Biochemist: The target is a reverse transcriptase domain-containing protein from Enterobacterales: MTKQHKIGLVKVLETTTVVLAFINESWTFVEKVLSLFNIVPNYMTLNMSTPSDWLHKFEIKAERWVFVPSKETLKRGQQIHAYIKQKWKYPRYMFHLRNGGHVAAANFHLKSNYFSLIDVSDFYGATSQSRVTRELGRLVPYVKARQIARLSTVANPNRNGFKHVIPYGYPQSPILASLCFHNSFCGGVISSISKSERVFVSVYMDDILLSSDDMNLLVEAFDTVRQALRKSGYTLNENKTQPPCPKIQVFNLELGHNHLRVTPKRIVEFLKAFTSSTNEHERKGIASYVGSINKSQAKLFR

The starting minibinder is: DDFDFFDDEFEDLLKDMKEFFKYFEKQFDYLEEELKKNPNDKELIKKLALLFIDFLDEFSDLQYELKKYSQIYFDDLDDDD

A model of the two together, with the target as the first chain:
């Protein structure tokens, strides 16, 4: 038996032992609870309806739901966001939590020779209520962590996956999903890379951008992060993932060594919106955004 | 050692499972005591039913996490073949 097979066997035995212990604990608990229902007659006639925290939900694409929070849920979500921000010093590699947005994340890599992009599928749907509770438990006691997690997750409309997940549409969703990601195995790997002088990493929501002057170091980091994502329970979006290359597309931008511009496809979309708009704020917003990226392209907008 | 990282996530999951059962046991024990005093109190019966639904949903998510964690281990064994 090789050392690698022995280590794999030990991991299987440990996993089996935990699963069996969990099954036994839950069986005992279910029997206890069922005995309580033997004491309680006619529970089937109860009104089991509960108010929803959100006004409505809609599917923007297959299995991607957005939730519109009630006014009270929105305010509560903003308070939860502020509370977590006070308790948790987020890592500097998380550019979606920093000023400057996605343009700052792209500019961070601008001096590198080679670039790669890794995209995480269904970032919020991969983050369960129990995961939020566990990671918040590092910051606050379990009961508080569970309370925040329940207020910050929704019933999953999709048939597969977790029963309760972080929703698109709540203001606290980005920071909670980021907390869970940072505390994962992959978050640890990215934190280690972020301290490198030779390989640069930024995270913007579900996008992981890596760059280096050295192609071999970048290939190694790219493979290491992809493996770490899978080990952390995340799924890569292979269609949007881009292997190491002298030029990549990210955030509807072309990024290369000392080169940043809006993609041709996105420029066409902006031109259509600009010429058809009657809203002066929209027209100025488009021109200002393009100008902040590439001044030559901004000339197309007056 | 790579094996140590699995222990950390595994330990966190075990801690979460222990806190999960501890929390629900305490909540069901409380409701049991109140229901012995007022067995036909419809609000207490509703609270018991809702708490059990919460337990089932959260248990399902912990079970799904255990399944995903087990699959990672089994995938490592298949890669060694």
């Amino acid at each position: 038996m090789t050392k690698q097979h022995k280590i794999g066997l030990v991991k299987v035995l440990e996993t089996t032992t935990v699963v069996l212990a969990f099954i036994n604990e839950s069986w005992t608990f279910v029997e206890k609870v069922l005995s309580l229902f033997n004491i309680v007659p006619n529970y089937m006639t109860l009104n089991m309806s509960t108010p929803s925290d959100w006004l409505h939900k809609f599917e923007i694409k297959a299995e991607r739901w957005v939730f519109v929070p009630s006014k009270e849920t929105l305010k509560r979500g903003q308070q939860i966001h502020a509370y977590i921000k006070q308790k948790w010093k987020y890592p500097r590699y998380m550019f979606h939590l920093r000023n400057g947005g996605h343009v700052a994340a792209a500019n961070f890599h601008l001096k590198s020779n080679y670039f790669s992009l890794i995209d995480v599928s269904d970032f919020y749907g991969a983050t369960s209520q129990s995961r939020v509770t566990r990671e918040l438990g590092r910051l606050v006691p379990y009961v508080k962590a569970r309370q925040i997690a329940r207020l910050s997750t929704v019933a999953n409309p999709n048939r597969n996956g977790f029963k309760h997940v972080i929703p698109y549409g709540y203001p606290q969703s980005p920071i909670l999903a980021s907390l869970c990601f940072h505390n994962s195995f992959c978050g640890g790997v990215i934190s280690s890379i972020s301290k490198s002088e030779r390989v640069f990493v930024s995270v913007y929501m579900d996008d992981i951008l890596l760059s280096s002057d050295d192609m071999n170091l970048l290939v190694e980091a790219f493979d290491t992060v992809r493996q770490a994502l899978r080990k952390s329970g995340y799924t890569l979006n292979e269609n949007k993932t881009q292997p190491p290359c002298p030029k990549i597309q990210v955030f509807n931008l072309e990024l290369g060594h000392n080169h940043l511009r809006v993609t041709p496809k996105r420029i066409v979309e902006f031109l259509k919106a600009f010429t058809s708009s009657t809203n002066e704020h929209e027209r100025k917003g488009i021109a200002s955004y393009v100008g902040s990226i590439n001044k030559s392209q901004a000339k197309l907008f007056r | 050692d790579d094996f140590d990282f699995f222990d950390d996530e595994f330990e966190d999951l075990l801690k979460d499972m222990k806190e999960f059962f501890k929390y629900f046991e305490k909540q069901f024990d409380y409701l049991e005591e109140e229901l012995k005093k007022n067995p036909n109190d419809k609000e207490l019966i509703k609270k018991l039913a809702l708490l059990f639904i919460d337990f089932l949903d959260e248990f399902s998510d912990l079970q799904y996490e255990l399944k995903k964690y087990s699959q990672i281990y089994f995938d490592d064994l298949d890669d060694d073949d």

Structural biologist: Every structure and binding outcome here is computed rather than measured.

Biochemist: The first candidate mutates the binder with Leu50Ala and Asp61Gln. What is the predicted consequence?

Structural biologist: Greatly reduced binding, with no reliable placement on the target. In the starting design, Leu50 rests against target Met48 and Thr50, while Asp61 hydrogen-bonds to the backbone of target Lys163 and His164. Either loss could be responsible. The starting design remains the template, the best so far.

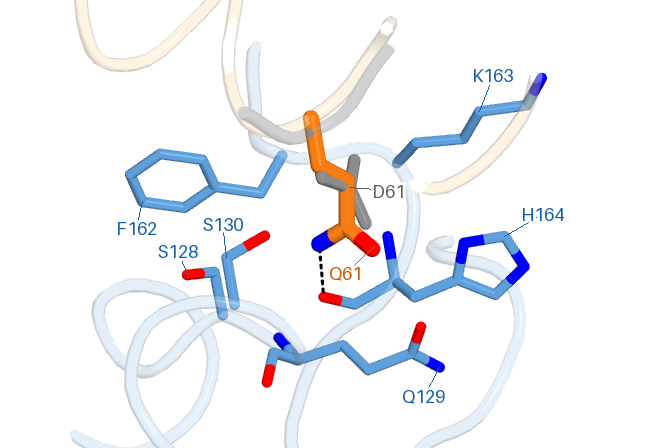
Asp61Gln near target Phe162, Lys163 and His164, with the old side chain gray, the new one orange and target residues blue. In every panel, a dashed line is a polar contact in that particular model; the text goes by what most predictions agree on, which may be fewer bonds.

Biochemist: Do Ala49Trp and Ser70Asn strengthen binding in the model?

Structural biologist: No, predicted binding stays about the same. Tryptophan meets target Phe37 and Met48, as alanine does. Asn70 hydrogen-bonds to target Thr15 and Thr16, where serine makes little contact, but hydrogen bonds elsewhere disappear. Neither mutation is kept.

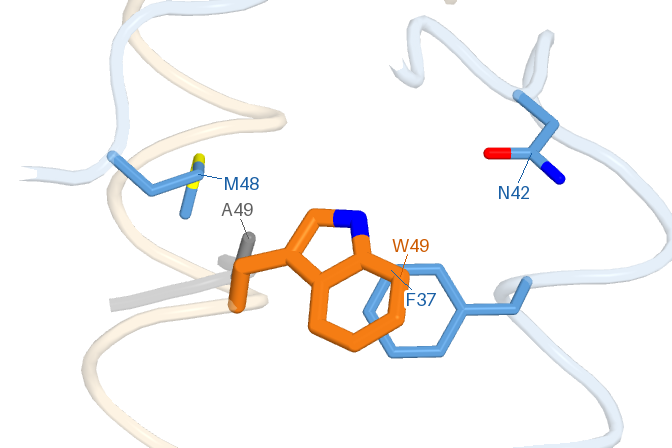
Ala49Trp with target Phe37, Asn42 and Met48.

Biochemist: What happens to computed affinity with Asp16Asn and Phe21Lys?

Structural biologist: It holds steady, and so does the template. Asn16 stays against target Arg134 without the salt bridge. Lys21 keeps target Glu25 but gives up the ring's contacts with Phe22, Ser26 and Phe29. Binder Phe20 now reaches target Phe22, perhaps compensating.

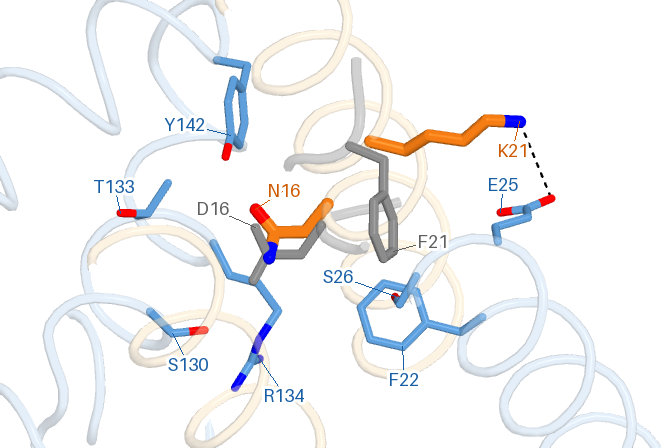
Phe21Lys and Asp16Asn with target Phe22, Glu25, Ser26 and Arg134.

Biochemist: Are Asp54Glu and Glu58Asn expected to increase affinity?

Structural biologist: Yes, an increase is expected, and both enter the template. The longer Glu54 preserves the salt bridge to target Arg150. Asn58 gives up salt bridges to target Arg146 and Arg150, but keeps a hydrogen bond to Gln129 and forms others with Ser130 and Arg146. A compact amide may suit this polar patch, though the mutations share the credit.

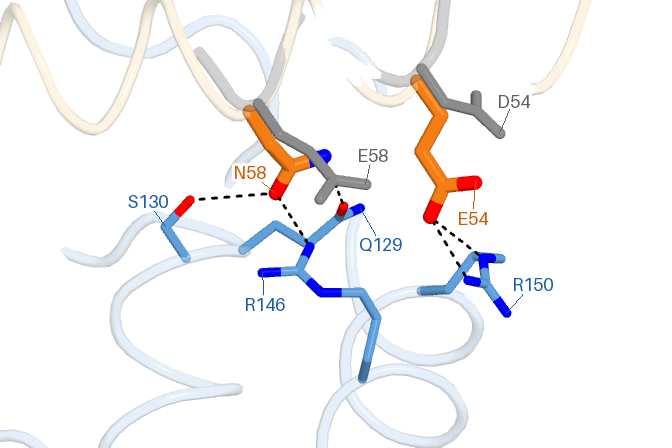
Glu58Asn and Asp54Glu with target Gln129, Ser130, Arg146 and Arg150.

Biochemist: How would you summarise the prediction for Asp29Ser with Asp61Tyr?

Structural biologist: Much weaker binding and no trustworthy arrangement of the complex, so both are dropped. Serine cannot reproduce Asp29's salt bridge to target Lys32. Tyrosine, like glutamine earlier, replaces the aspartate bonded to the target's backbone at Lys163 and His164. That loop probably favors a short carboxylate, although neither replacement comes alone.

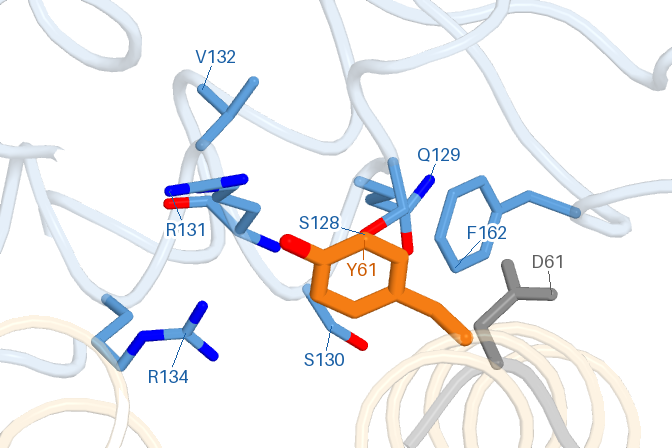
Asp61Tyr, laid onto the earlier design's pose, near target Ser128, Gln129, Ser130 and Phe162.

Biochemist: Is Leu50Glu alone predicted to strengthen binding?

Structural biologist: No, modelled binding gets weaker, and leucine stays. Glutamate loses target Thr50 and only grazes Met48. This spot seems to want a sizeable nonpolar side chain, which also fits the earlier alanine candidate.

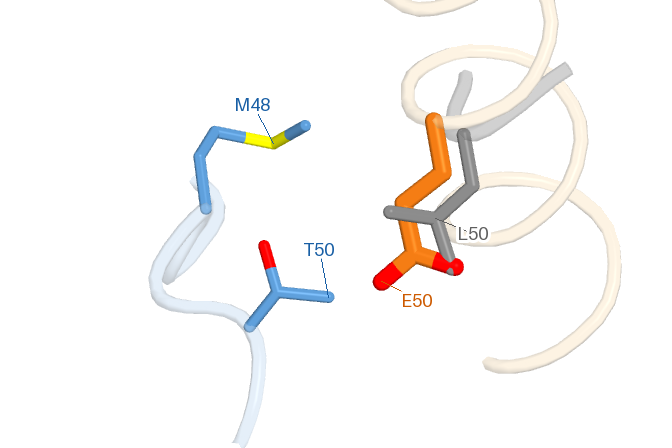
Leu50Glu with target Met48 and Thr50.

Biochemist: What does Asn40Arg do to affinity in the model?

Structural biologist: Predicted affinity holds steady. In this binder loop, asparagine skims target Pro41 and Tyr43, and arginine skims Pro41 and Met44. The added charge finds no partner, and the template is unchanged.

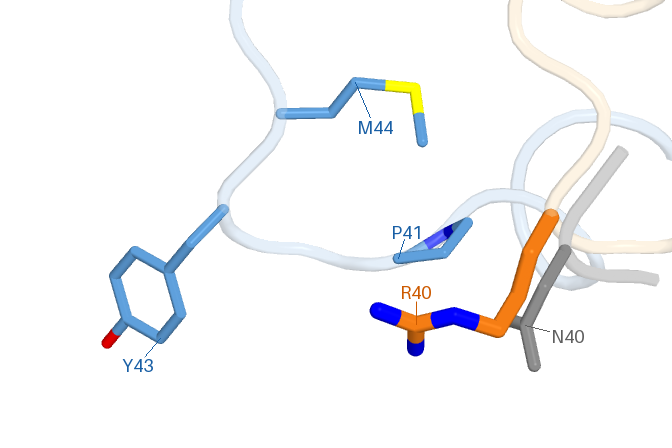
Asn40Arg with target Pro41, Tyr43 and Met44.

Biochemist: Should we expect higher affinity from Phe5Leu with Asn40Trp?

Structural biologist: No real change is expected, and neither is adopted. Leucine takes over phenylalanine's contact with target Phe185, so a ring seems dispensable there. Trp40 settles against target Pro41 without evident benefit, again suggesting a tolerant loop position.

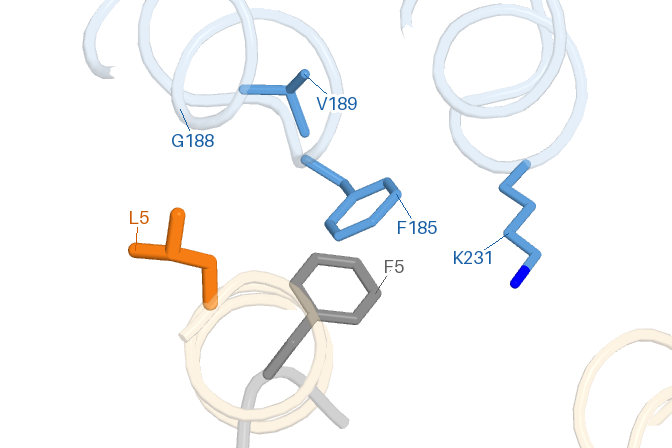
Phe5Leu with target Phe185, Val189 and Lys231.

Biochemist: Sum up the modelled effect of Phe28Tyr and Lys42Met.

Structural biologist: Essentially unaltered binding, so the template stands. Tyr28 retains target Phe29, Val33 and Leu36 and adds a hydrogen bond to the Lys32 backbone. Met42 lies more firmly against target Leu46 than lysine does. However, binder Phe21 and Glu25 lose target Phe29, possibly cancelling the gains.

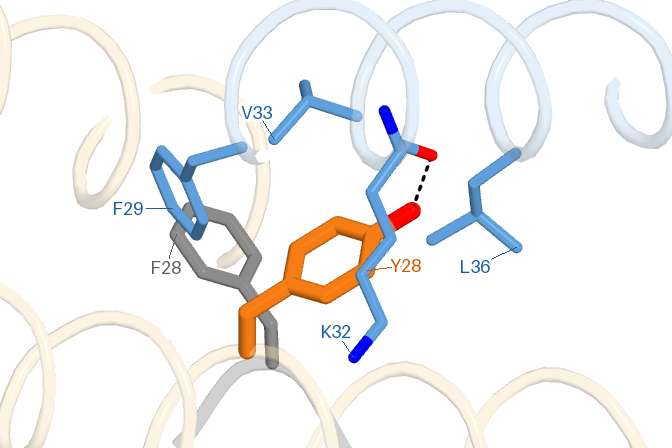
Phe28Tyr with target Phe29, Lys32, Val33 and Leu36.

Biochemist: Do the predictions show stronger binding with Glu19Tyr and Phe59Lys?

Structural biologist: No, predicted binding gets far weaker, and both are discarded. Position 19 still touches target Tyr142, and position 59 still touches target Phe22 and Ser26. I suspect the cost of putting lysine's charge where an aromatic ring fits, but the pairing leaves that unproven. Binder Asn58 and Leu62 also lose target Ser130.

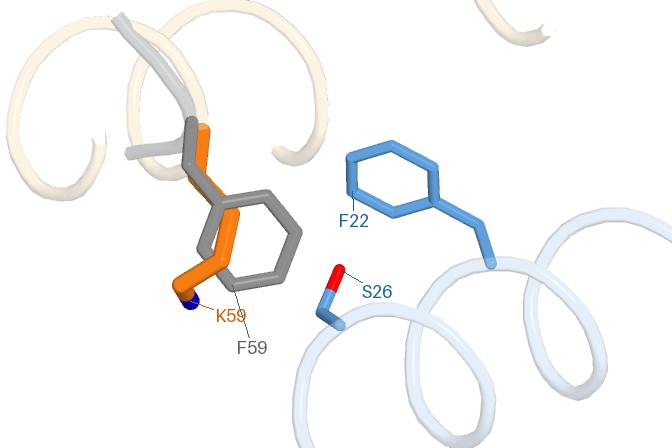
Phe59Lys with target Phe22 and Ser26.

Biochemist: What happens to computed affinity with Leu62Asp?

Structural biologist: It rises, and Asp62 joins the template. Leucine merely rests against target Ser130, whereas aspartate hydrogen-bonds to it and forms a salt bridge with target Arg134. Binder Asn58 loses its side-chain bond to that serine, yet matching these polar, positively charged surroundings apparently outweighs the loss.

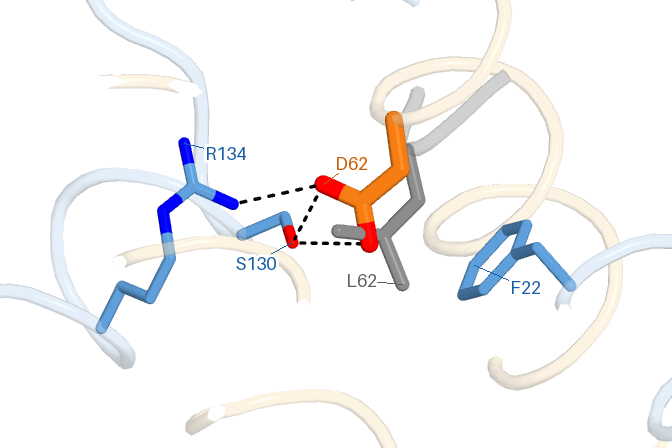
Leu62Asp with target Phe22, Ser130 and Arg134.

Biochemist: Is an affinity increase expected from Phe5Asp and Phe24Tyr?

Structural biologist: No; a decrease is expected, so neither stays. Asp5 remains beside target Phe185 but loses Lys231, while Tyr24 preserves the contact with target Phe29. Since leucine is tolerated at position 5, charge against Phe185 is a plausible cause, though the added hydroxyl at 24 may matter too.

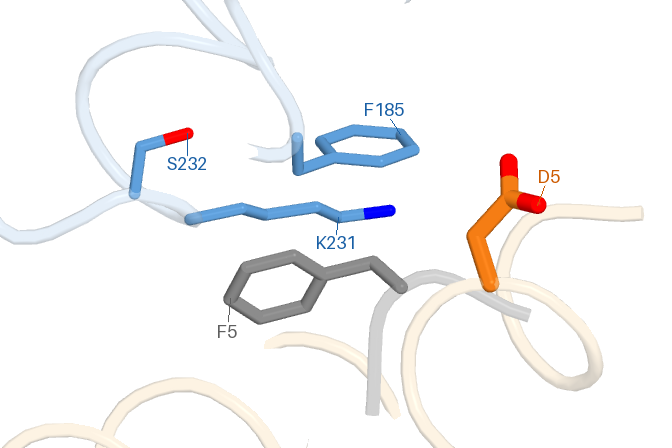
Phe5Asp with target Phe185, Lys231 and Ser232.

Biochemist: What is the predicted consequence of Glu9Leu with Glu19Lys?

Structural biologist: Enhanced binding, and both go into the template. Glu9 only brushes target Ser184 and Phe185, and leucine makes no lasting contact. Lys19 lies against target Tyr142, as glutamate and tyrosine do. Binder Phe5 gains target Ser184, and binder Leu35 gains Val40, but the contacts offer no clear explanation.

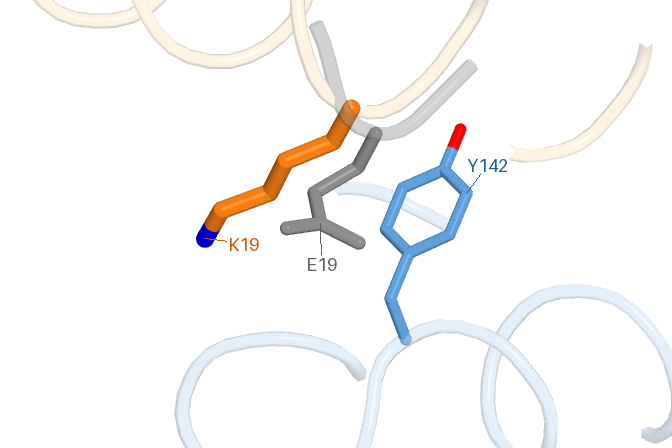
Glu19Lys with target Tyr142.

Biochemist: Do Ile45Arg and Lys46Arg strengthen modelled binding?

Structural biologist: No, it gets weaker, and both are left out. Ile45 nestles against target Val40 and Leu46, a nonpolar patch that arginine fails to hold. Arg46 loses lysine's hydrogen bond to the backbone of target Ser49 and just grazes Thr50. Both losses may contribute.

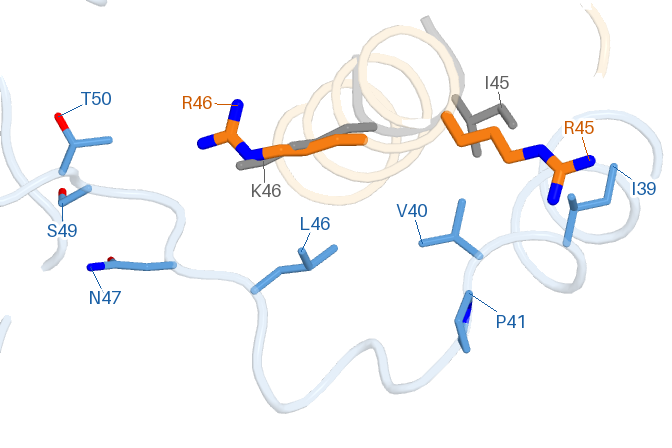
Lys46Arg and Ile45Arg with target Val40, Leu46, Ser49 and Thr50.

Biochemist: And what happens to predicted affinity with Leu35Ile and Phe74Ile?

Structural biologist: It falls, so the template keeps its residues. Ile35 scarcely reaches target Val40, which leucine contacts, and Ile74 loses phenylalanine's hold on target Val12. Both are still hydrophobic, so shape and reach probably matter.

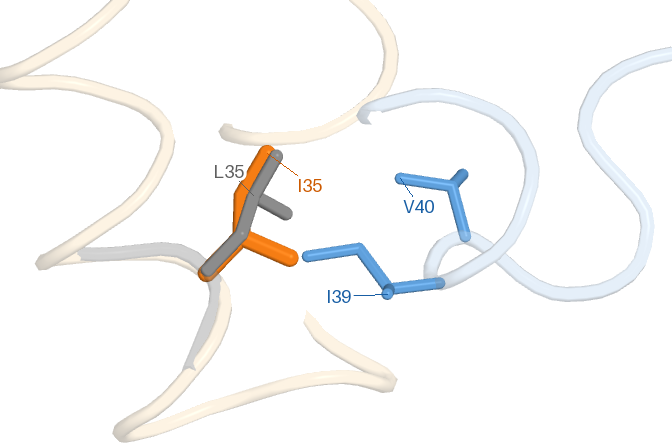
Leu35Ile with target Ile39 and Val40.

Biochemist: Which design is best overall?

Structural biologist: The template carrying Glu9Leu, Glu19Lys, Asp54Glu, Glu58Asn and Leu62Asp. It is predicted to bind far better than the start, with a confidently modelled interface. Its sequence is: DDFDFFDDLFEDLLKDMKKFFKYFEKQFDYLEEELKKNPNDKELIKKLALLFIEFLDNFSDDQYELKKYSQIYFDDLDDDD

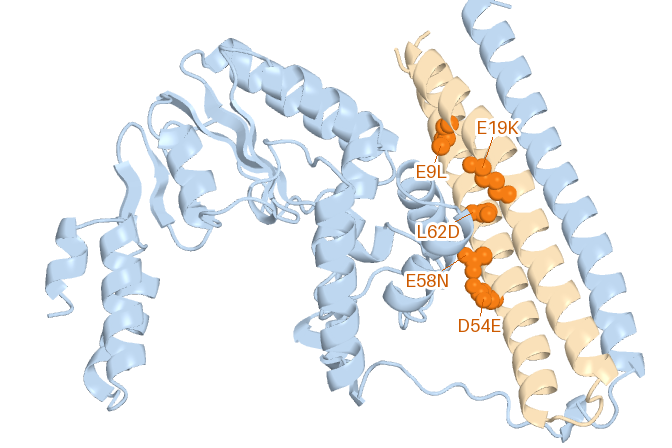
The final complex, with the target pale blue, the binder pale orange and side chains differing from the start as orange spheres.

Biochemist: What does this target want from a binder?

Structural biologist: The predictions favor acidic and polar side chains on the binder's second helix, facing the target's basic, polar patch. Glu54 pairs with Arg150, Asn58 with Gln129 and Arg146, Asp61 with the Lys163 and His164 backbone, and Asp62 with Ser130 and Arg134. Asp62 is the only gain traced to a single mutation.

Elsewhere they favor well-fitted hydrophobic residues: binder Phe5 against target Phe185, Leu35 and Ile45 against Val40, Leu50 by Thr50, Phe59 by Ile23 and Ser26, and Phe74 against Val12. Binder position 40 tolerates varied side chains.

The predictions argue against charges at 5, 45, 50 or 59, larger replacements for Asp61, and isoleucine at 35 and 74. Apart from Leu50Glu, those cautions rest on paired mutations.